Researcher: What surface does this nanobody cover on its target, a polyketide cyclase from Dyella?

Modeller: Mostly loops, with some adjoining strand and a stretch of helix. The patch mixes hydrophobic side chains, exposed glycines and a few charges. Every structure and outcome here is a computed prediction, not a measurement.

Researcher: The target sequence is: MLSVSEAAELNVPADVVWKTLGDFGAADRYLDVVERCELRHHGSSVERLLHLRGGGLVHERLVQDCPHDRALRYTIVDSPLPVADYVSTLRVDALDGERCRVSWSATFDPDGAAEEQARDAVAAIYRMGFDGLRRLHAT

The starting nanobody is: QVQLQESGGGLVQPGGSLRLSCAASGDVSSILALGWYRQSPGKQRELVATIYAGIVLNHVYSVKGRFTISRENAKNAWYLQMNSLKPEDTGVYYCHAALRGGGESWGQGTQVTVSS

Structure prediction before any mutation:
């Protein structure tokens, strides 16, 4: 079992960032690889389809939503990423009234790739997300 | 505009290998994602593999571990290494690029035939 843990500090209040990150259907606003994000409901289950630039699809399921803690947890249902048994936690903590820390972590096994390749792919996506959030909330 | 040209297709026995190449010209700095599609006789075209920002994605389960997409450091040529080829891999293989601003570019296709 592998793990990735990435974090970034943003000069944006936590509630402002959480308005974007806490919206499971808004991934295309901060992940440049995602062309379109489509939210789906299947009974009480919340899922999303991430349509990738260049083609392909990532299908994810929300497994825990804790808005009071500014945290959520999700899994991959189906993906071209080189990972299996992927569980991810996304969390936003206030540093003060004007700044926050975004933490994005996952556990997974490699699938069709070396361990370092799988780890690097996940880390690259998380860093892409942090860069996207900075651009979205730039002053 | 970006122009793509495939090469490296041909006839190969089951279990053999081929390397497809894609040469890009024109406004190559506009390429966001590079991919390979294939179309088998009588079937829909399918996405095989892509590279986006250095991230390699494999879209067809049955080729996982057998096909490897890669790019040259100059970023004007990309490859699909196909090992352990099977008859079901037979088809026309197309190089594809997704461009900044929402456009795309396609090669003309190269035939891969896996037959004993």
């Amino acid at each position: 079992m592998l793990s990735v843990s990435e974090a970034a500090e943003l000069n944006v209040p936590a509630d402002v960032v959480w308005k974007t990150l806490g919206d499971f259907g808004a991934a295309d606003r901060y992940l440049d690889v995602v062309e379109r994000c489509e939210l789906r409901h299947h009974g009480s289950s919340v899922e999303r389809l991430l349509h990738l630039r260049g083609g392909g699809l990532v299908h994810e399921r929300l497994v825990q939503d804790c808005p009071h803690d500014r945290a959520l947890r999700y899994t991959i249902v189906d993906s071209p990423l080189p990972v299996a048994d992927y569980v991810s936690t996304l969390r936003v903590d206030a540093l003060d009234g004007e700044r926050c820390r975004v933490s994005w972590s996952a556990t997974f096994d490699p699938d069709g790739a070396a361990e370092e390749q799988a780890r690097d792919a996940v880390a690259a996506i998380y860093r892409m997300g942090f860069d996207g959030l900075r651009r979205l909330h730039a002053t | 505009q970006v122009q793509l040209q495939e090469s490296g297709g041909g006839l190969v026995q089951p279990g053999g290998s081929l390397r497809l190449s894609c040469a890009a010209s024109g406004d190559v700095s506009s390429i966001l994602a590079l991919g390979w599609y294939r179309q088998s006789p009588g079937k829909q075209r399918e996405l095989v593999a892509t590279i986006y920002a250095g991230i390699v994605l494999n879209h067809v389960y049955s080729v996982k571990g057998r096909f490897t997409i890669s790019r040259e450091n100059a970023k004007n040529a990309w490859y699909l290494q196909m090992n352990s080829l099977k008859p079901e891999d037979t088809g026309v293989y197309y190089c594809h690029a997704a461009l900044r601003g929402g456009g795309e570019s396609w090669g003309q296709g190269t035939q891969v035939t896996v037959s004993s």

Numbering runs sequentially along each chain, with no antibody scheme. Where does the binder make contact?

Modeller: Mainly through CDR2, which reaches the target's loops around Val33 and Pro80 and its helix around Ile125. In the framework, Leu47 rests on target Gly55, and Lys64 forms a salt bridge with target Asp111. Each variant is compared with the working design, the best so far, and replacements always refer to the binder.

Researcher: His59 in CDR2 rests against target Pro80. What does H59N do?

Modeller: It ranks far worse, with no reliable binding pose. Asparagine may lack the flat ring needed to lie against proline.

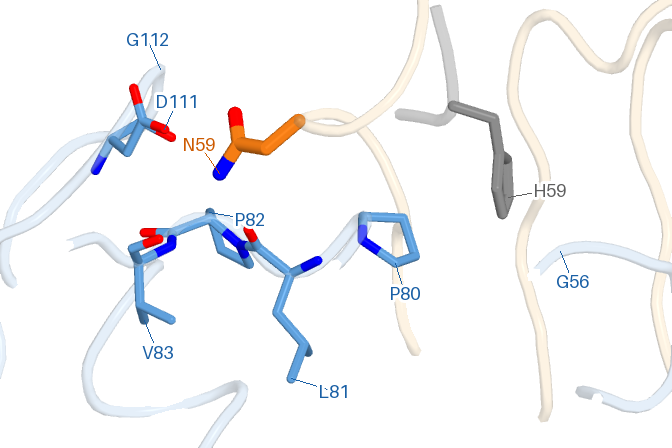
H59N overlaid on the earlier pose near target Pro80 and Leu81, with the old side chain gray, the new one orange and target residues blue. The close-ups each come from a single predicted structure, whose polar contacts are dashed; the discussion ignores those that don't recur across predictions.

Researcher: And H59T, at the same Pro80 contact?

Modeller: The modelled interface deteriorates sharply, and the binder cannot be placed with confidence. Threonine is short and branched, so it probably cannot substitute for the ring either.

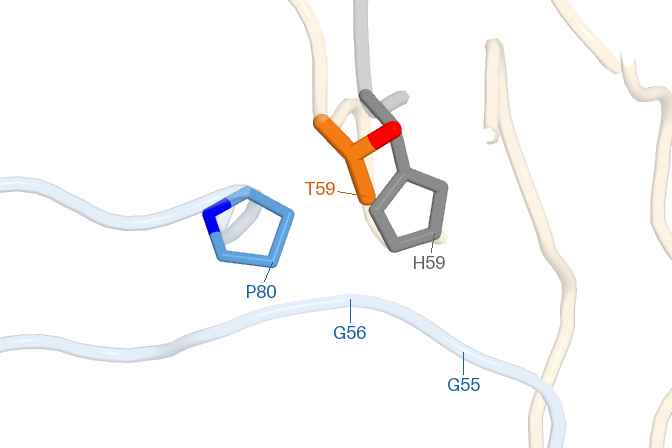
H59T with target Gly55, Gly56 and Pro80.

Researcher: Tyr52 in CDR2 hydrogen-bonds to the backbone of target Asp32 and touches target Val33, Arg53 and Met128. What about Y52V?

Modeller: It ranks about the same, so Tyr52 stays. Valine keeps only target Val33, but binder Leu32 and Ala33 now settle against Arg53, which may offset the losses.

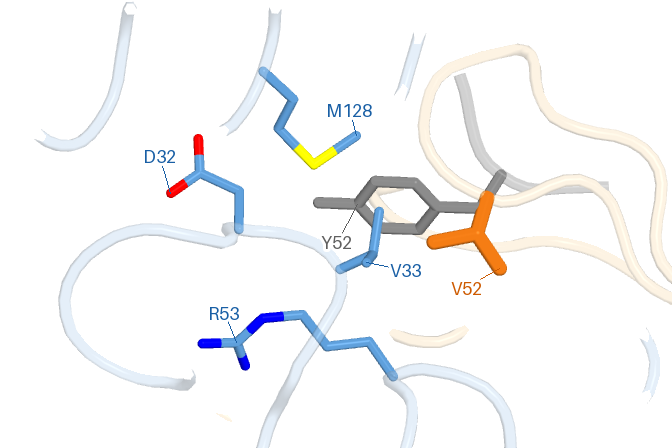
Y52V with target Asp32, Val33, Arg53 and Met128.

Researcher: Consider A33W+Y52M+I55W. Besides Tyr52, this changes CDR1's Ala33, which grazes target Arg53 and Gly54, and CDR2's Ile55, which meets Ala124 and Ile125 on the target helix.

Modeller: This is expected to be a much weaker binder, and no dependable pose emerges. Two tryptophans could crowd the interface, though no single replacement can be blamed.

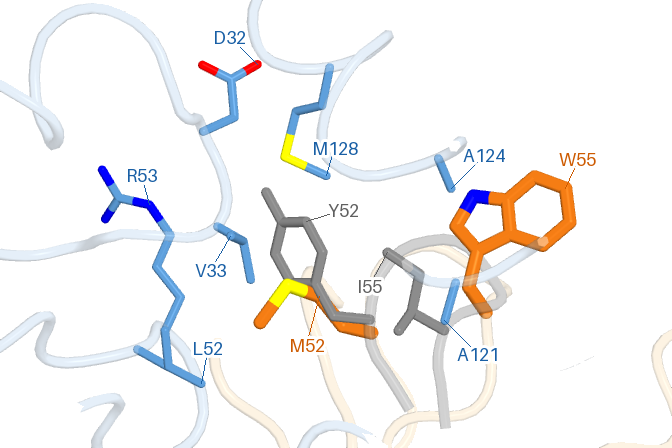
Y52M and I55W overlaid on the earlier pose, near target Val33, Arg53, Ala124 and Met128.

Researcher: What of I55V+V56E+L57G? In CDR2, Ile55 touches the helix, Val56 skims target Pro82, and Leu57 lies on target Pro80 and Leu81.

Modeller: It ranks far worse, without a credible pose. Removing hydrophobic bulk while adding charge and flexibility plausibly unsettles the loop.

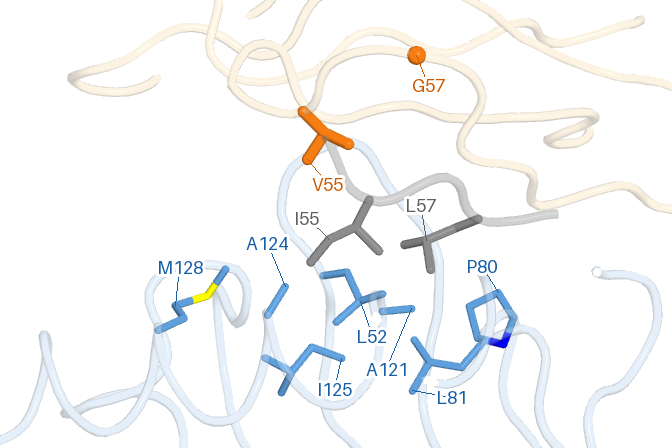
I55V and L57G overlaid on the earlier pose, near target Pro80, Leu81, Ala124 and Ile125.

Researcher: Ala33 only brushes target Arg53 and Gly54. How does A33G fare?

Modeller: The modelled interface deteriorates greatly, leaving the pose uncertain. So light a contact hardly explains that, but glycine may loosen the binder's own backbone.

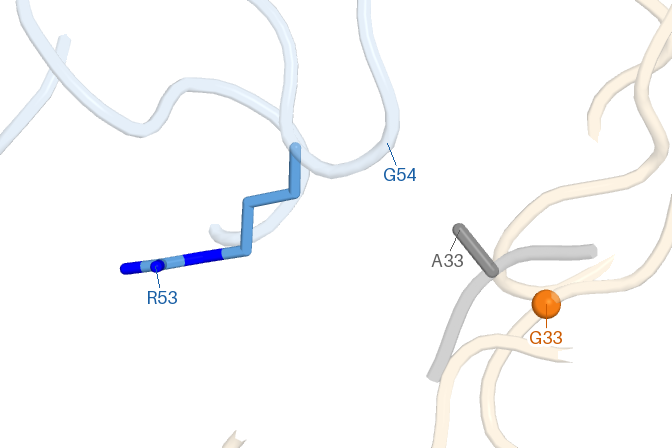
A33G with target Arg53 and Gly54.

Researcher: Take L32F+Y52R+L57I. Leu32 in CDR1 grazes target Arg53, Tyr52 bonds to target Asp32, and Leu57 covers target Pro80 and Leu81.

Modeller: The variant ranks far worse and has no trustworthy pose. An arginine near the target's Arg53 might be repelled, but the three effects cannot be separated.

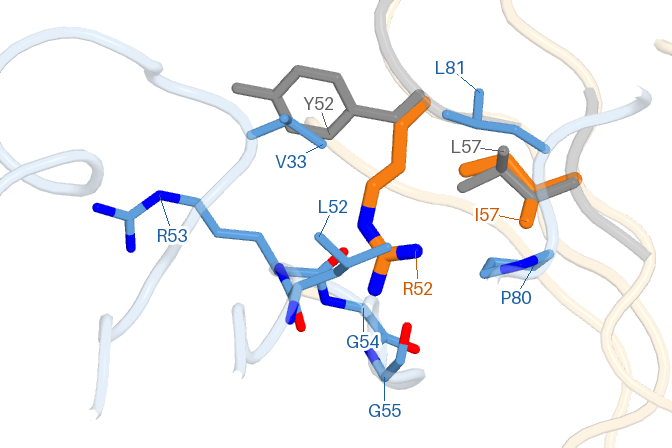
Y52R and L57I overlaid on the earlier pose, near target Val33, Arg53, Pro80 and Leu81.

Researcher: Y52F removes just the hydroxyl from the residue that bonds to target Asp32. What happens?

Modeller: It is expected to be a weaker binder. The ring touches target Asp32, Val33 and Met128, but loses the hydrogen bond and Arg53, while binder Lys64 packs less against Asp111. An aromatic ring here seems to need its polar anchor.

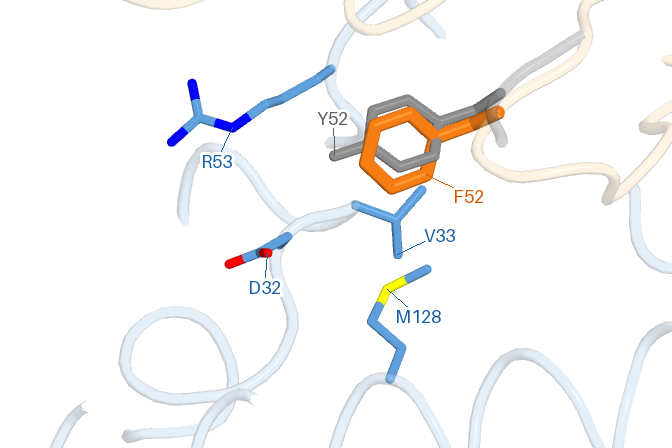
Y52F with target Asp32, Val33, Arg53 and Met128.

Researcher: How about Y52R+I55T+H96F? That alters the contacts with target Asp32 and the helix, plus His96 in CDR3, which lies against target Gly54.

Modeller: It ranks far worse, with no convincing placement. Charge and polarity may suit the hydrophobic contacts of CDR2 poorly, though Phe96 could also contribute.

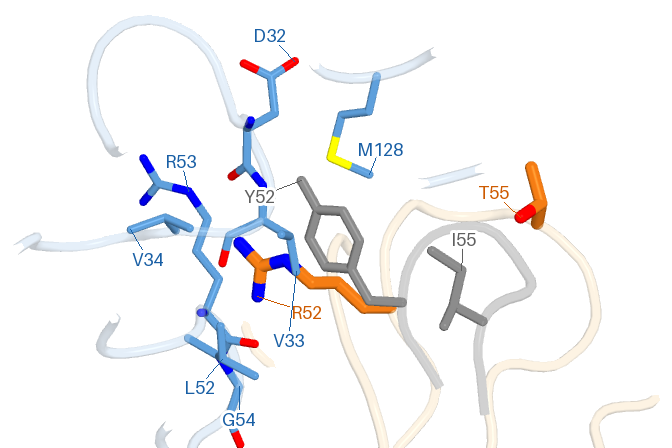
Y52R and I55T overlaid on the earlier pose, near target Asp32, Val33, Arg53 and Met128.

Researcher: And I55V alone, trimming the side chain on target Ala124 and Ile125?

Modeller: The modelled interface deteriorates severely. Valine touches target Ala121 instead of those two, suggesting that isoleucine's extra carbon helps seat the loop on the helix.

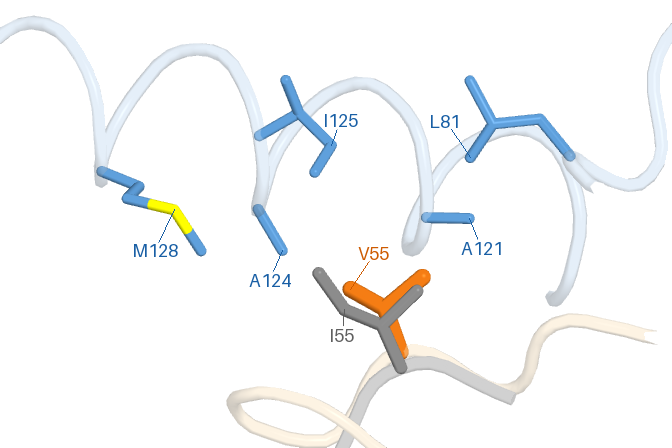
I55V with target Ala121, Ala124 and Ile125.

Researcher: What does A33K do to the light contact with target Arg53 and Gly54?

Modeller: A much weaker binder is expected, with no reliable pose. A long, positive side chain probably fits badly beside Arg53.

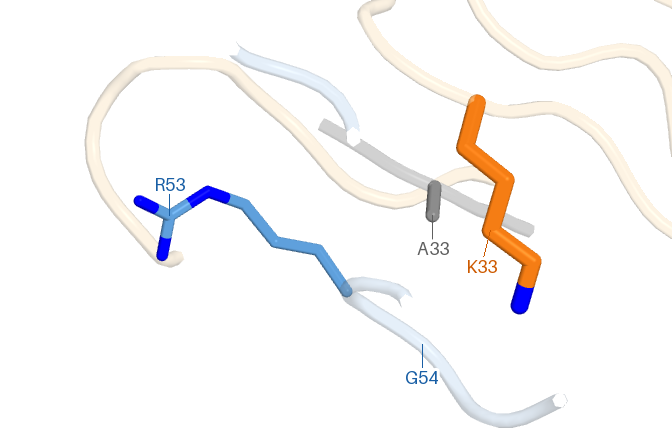
A33K with target Arg53 and Gly54.

Researcher: Asn58 in CDR2 makes a backbone-to-backbone hydrogen bond with target Pro80. What about N58D?

Modeller: It ranks far worse, and its pose is unresolved. Aspartate has the same backbone, so that bond does not explain the result. The new negative charge may be responsible.

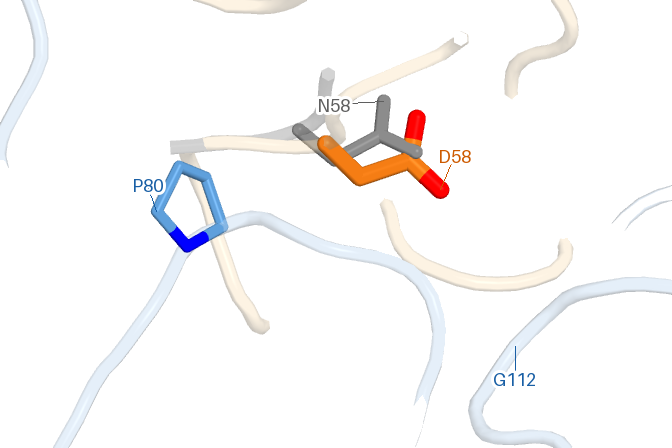
N58D with target Pro80 and Gly112.

Researcher: Y52I replaces the tyrosine that reaches target Asp32, Val33, Arg53 and Met128. How does it compare?

Modeller: It ranks better and becomes the working design. Isoleucine touches target Val33 and Arg53, and binder Leu32 also settles on Arg53. Snug packing apparently makes up for the hydrogen bond, with slightly more reach than valine offers.

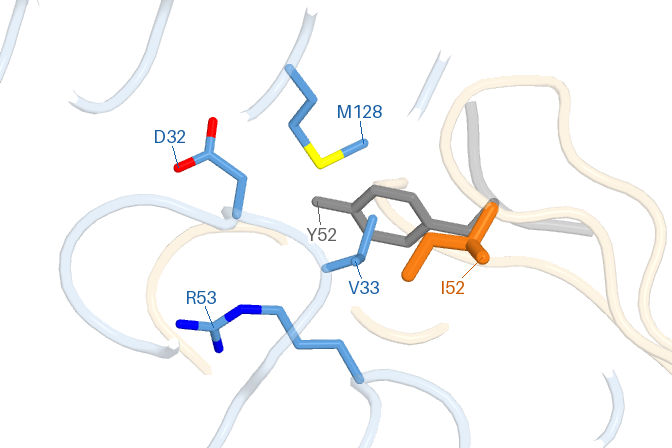
Y52I with target Asp32, Val33, Arg53 and Met128.

Researcher: With Ile52 in place, what does A33V do where alanine skims target Arg53 and Gly54?

Modeller: The modelled interface deteriorates badly. The valine meets Gly54 and binder Lys64 gains a hydrogen bond to the backbone of target Leu81, but binder Leu32 loses Arg53. In this setting, the added bulk may shift the binder.

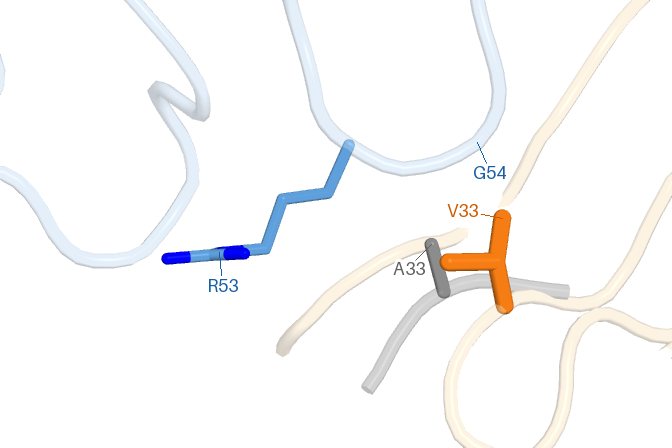
A33V with target Arg53 and Gly54.

Researcher: Leu57 sits on target Pro80 and Leu81. What comes of L57F?

Modeller: It is expected to be a stronger binder, and Phe57 joins Ile52 in the working design. The ring keeps both contacts and adds target Val33 and Leu52, while binder Ala33 now rests on Arg53. Phenylalanine likely fills this hydrophobic patch more completely.

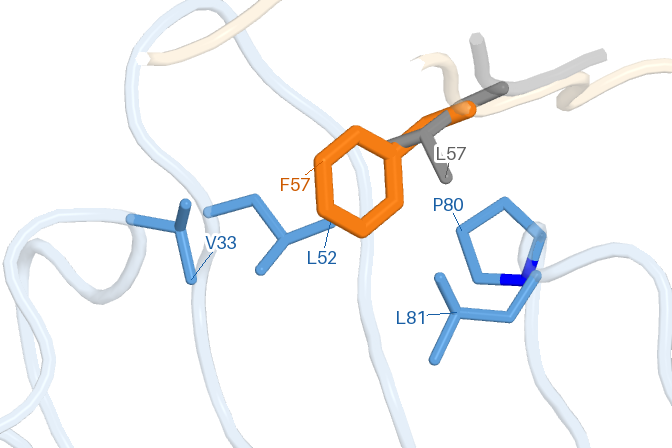
L57F with target Val33, Leu52, Pro80 and Leu81.

Researcher: Ile52 touches target Val33 and Arg53. And I52M?

Modeller: That ranks worse. Methionine keeps both partners, but binder Ala33 loses Arg53, and binder Tyr37 loses a hydrogen bond to the backbone of target Gly54. The flexible chain may support its surroundings less well.

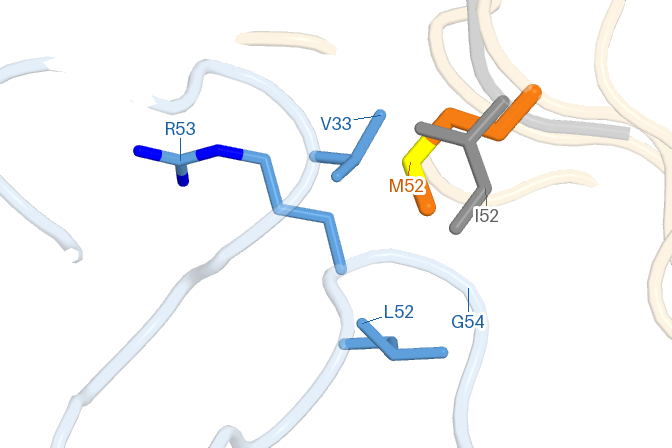
I52M with target Val33, Leu52, Arg53 and Gly54.

Researcher: Consider A33V+I52Y+A98V. Ala33 rests on target Arg53, Ile52 on target Val33 and Arg53, and Ala98 in CDR3 grazes target Gly54.

Modeller: The modelled interface improves, so all three enter the working design. Binder Val33 covers Arg53 and Gly54, Tyr52 regains the Asp32 backbone bond and Met128, and Val98 still only brushes Gly54. Binder Leu32 loses Arg53, and Tyr37 loses its Gly54 bond. No replacement can take sole credit, but the contrast with A33V alone suggests that valine's effect depends on its neighbours.

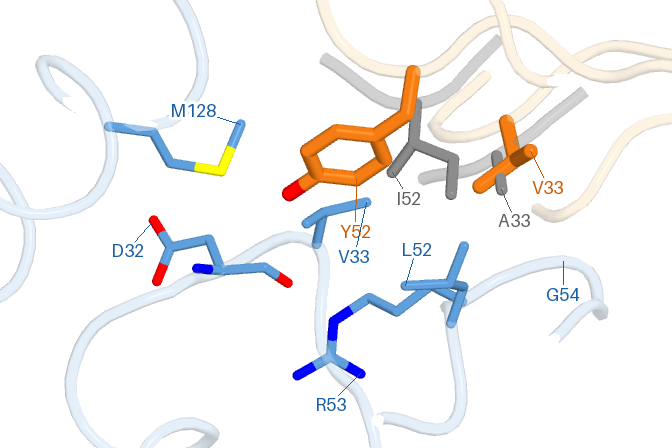
I52Y and A33V with target Asp32, Val33, Arg53, Gly54 and Met128.

Researcher: What about V33I+Y52F+F57L? Binder Val33 covers target Arg53 and Gly54, Tyr52 bonds to target Asp32, and Phe57 spans target Val33, Leu52, Pro80 and Leu81.

Modeller: It ranks far worse, with no dependable pose. Losing the hydroxyl and the Phe57 ring is plausibly costly, as the single replacements suggest, while Ile33's share is unknown.

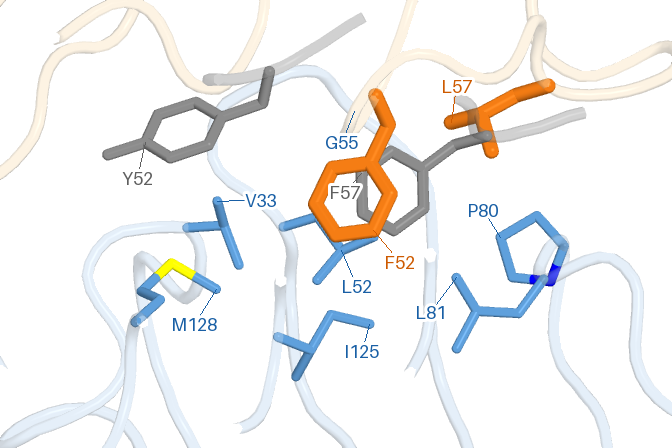
Y52F and F57L with target Val33, Leu52, Pro80, Leu81 and Met128.

Researcher: Which design is best overall?

Modeller: The one carrying A33V+L57F+A98V relative to the start, with Tyr52 restored. It ranks far better than the starting design, and its predicted interface is confident.

Its sequence is: QVQLQESGGGLVQPGGSLRLSCAASGDVSSILVLGWYRQSPGKQRELVATIYAGIVFNHVYSVKGRFTISRENAKNAWYLQMNSLKPEDTGVYYCHAVLRGGGESWGQGTQVTVSS

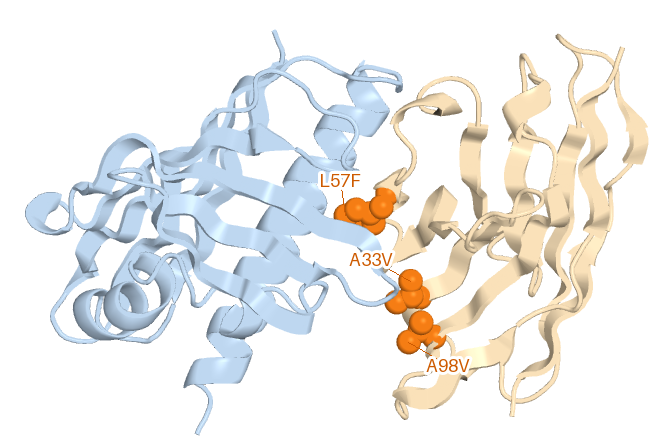
The whole final complex, with the target pale blue, the binder pale orange and side chains that differ from the start as orange spheres.

Researcher: So what does this target want from a binder?

Modeller: The predictions favor a closely fitted, largely hydrophobic CDR2. That means phenylalanine at 57 across target Val33, Leu52, Pro80 and Leu81, isoleucine at 55 on the helix, and histidine at 59 against Pro80, with Asn58 making the backbone bond. Position 52 suits either tyrosine, anchored to target Asp32, or compact isoleucine. Position 33 favors a small nonpolar residue, with valine succeeding only alongside Tyr52, Phe57 and Val98. Framework Leu47 and Lys64 retain their contacts with target Gly55 and Asp111, though neither is varied.

The predictions argue against shortening Ile55 or His59, placing phenylalanine or methionine at 52, using glycine or lysine at 33, and putting aspartate at 58.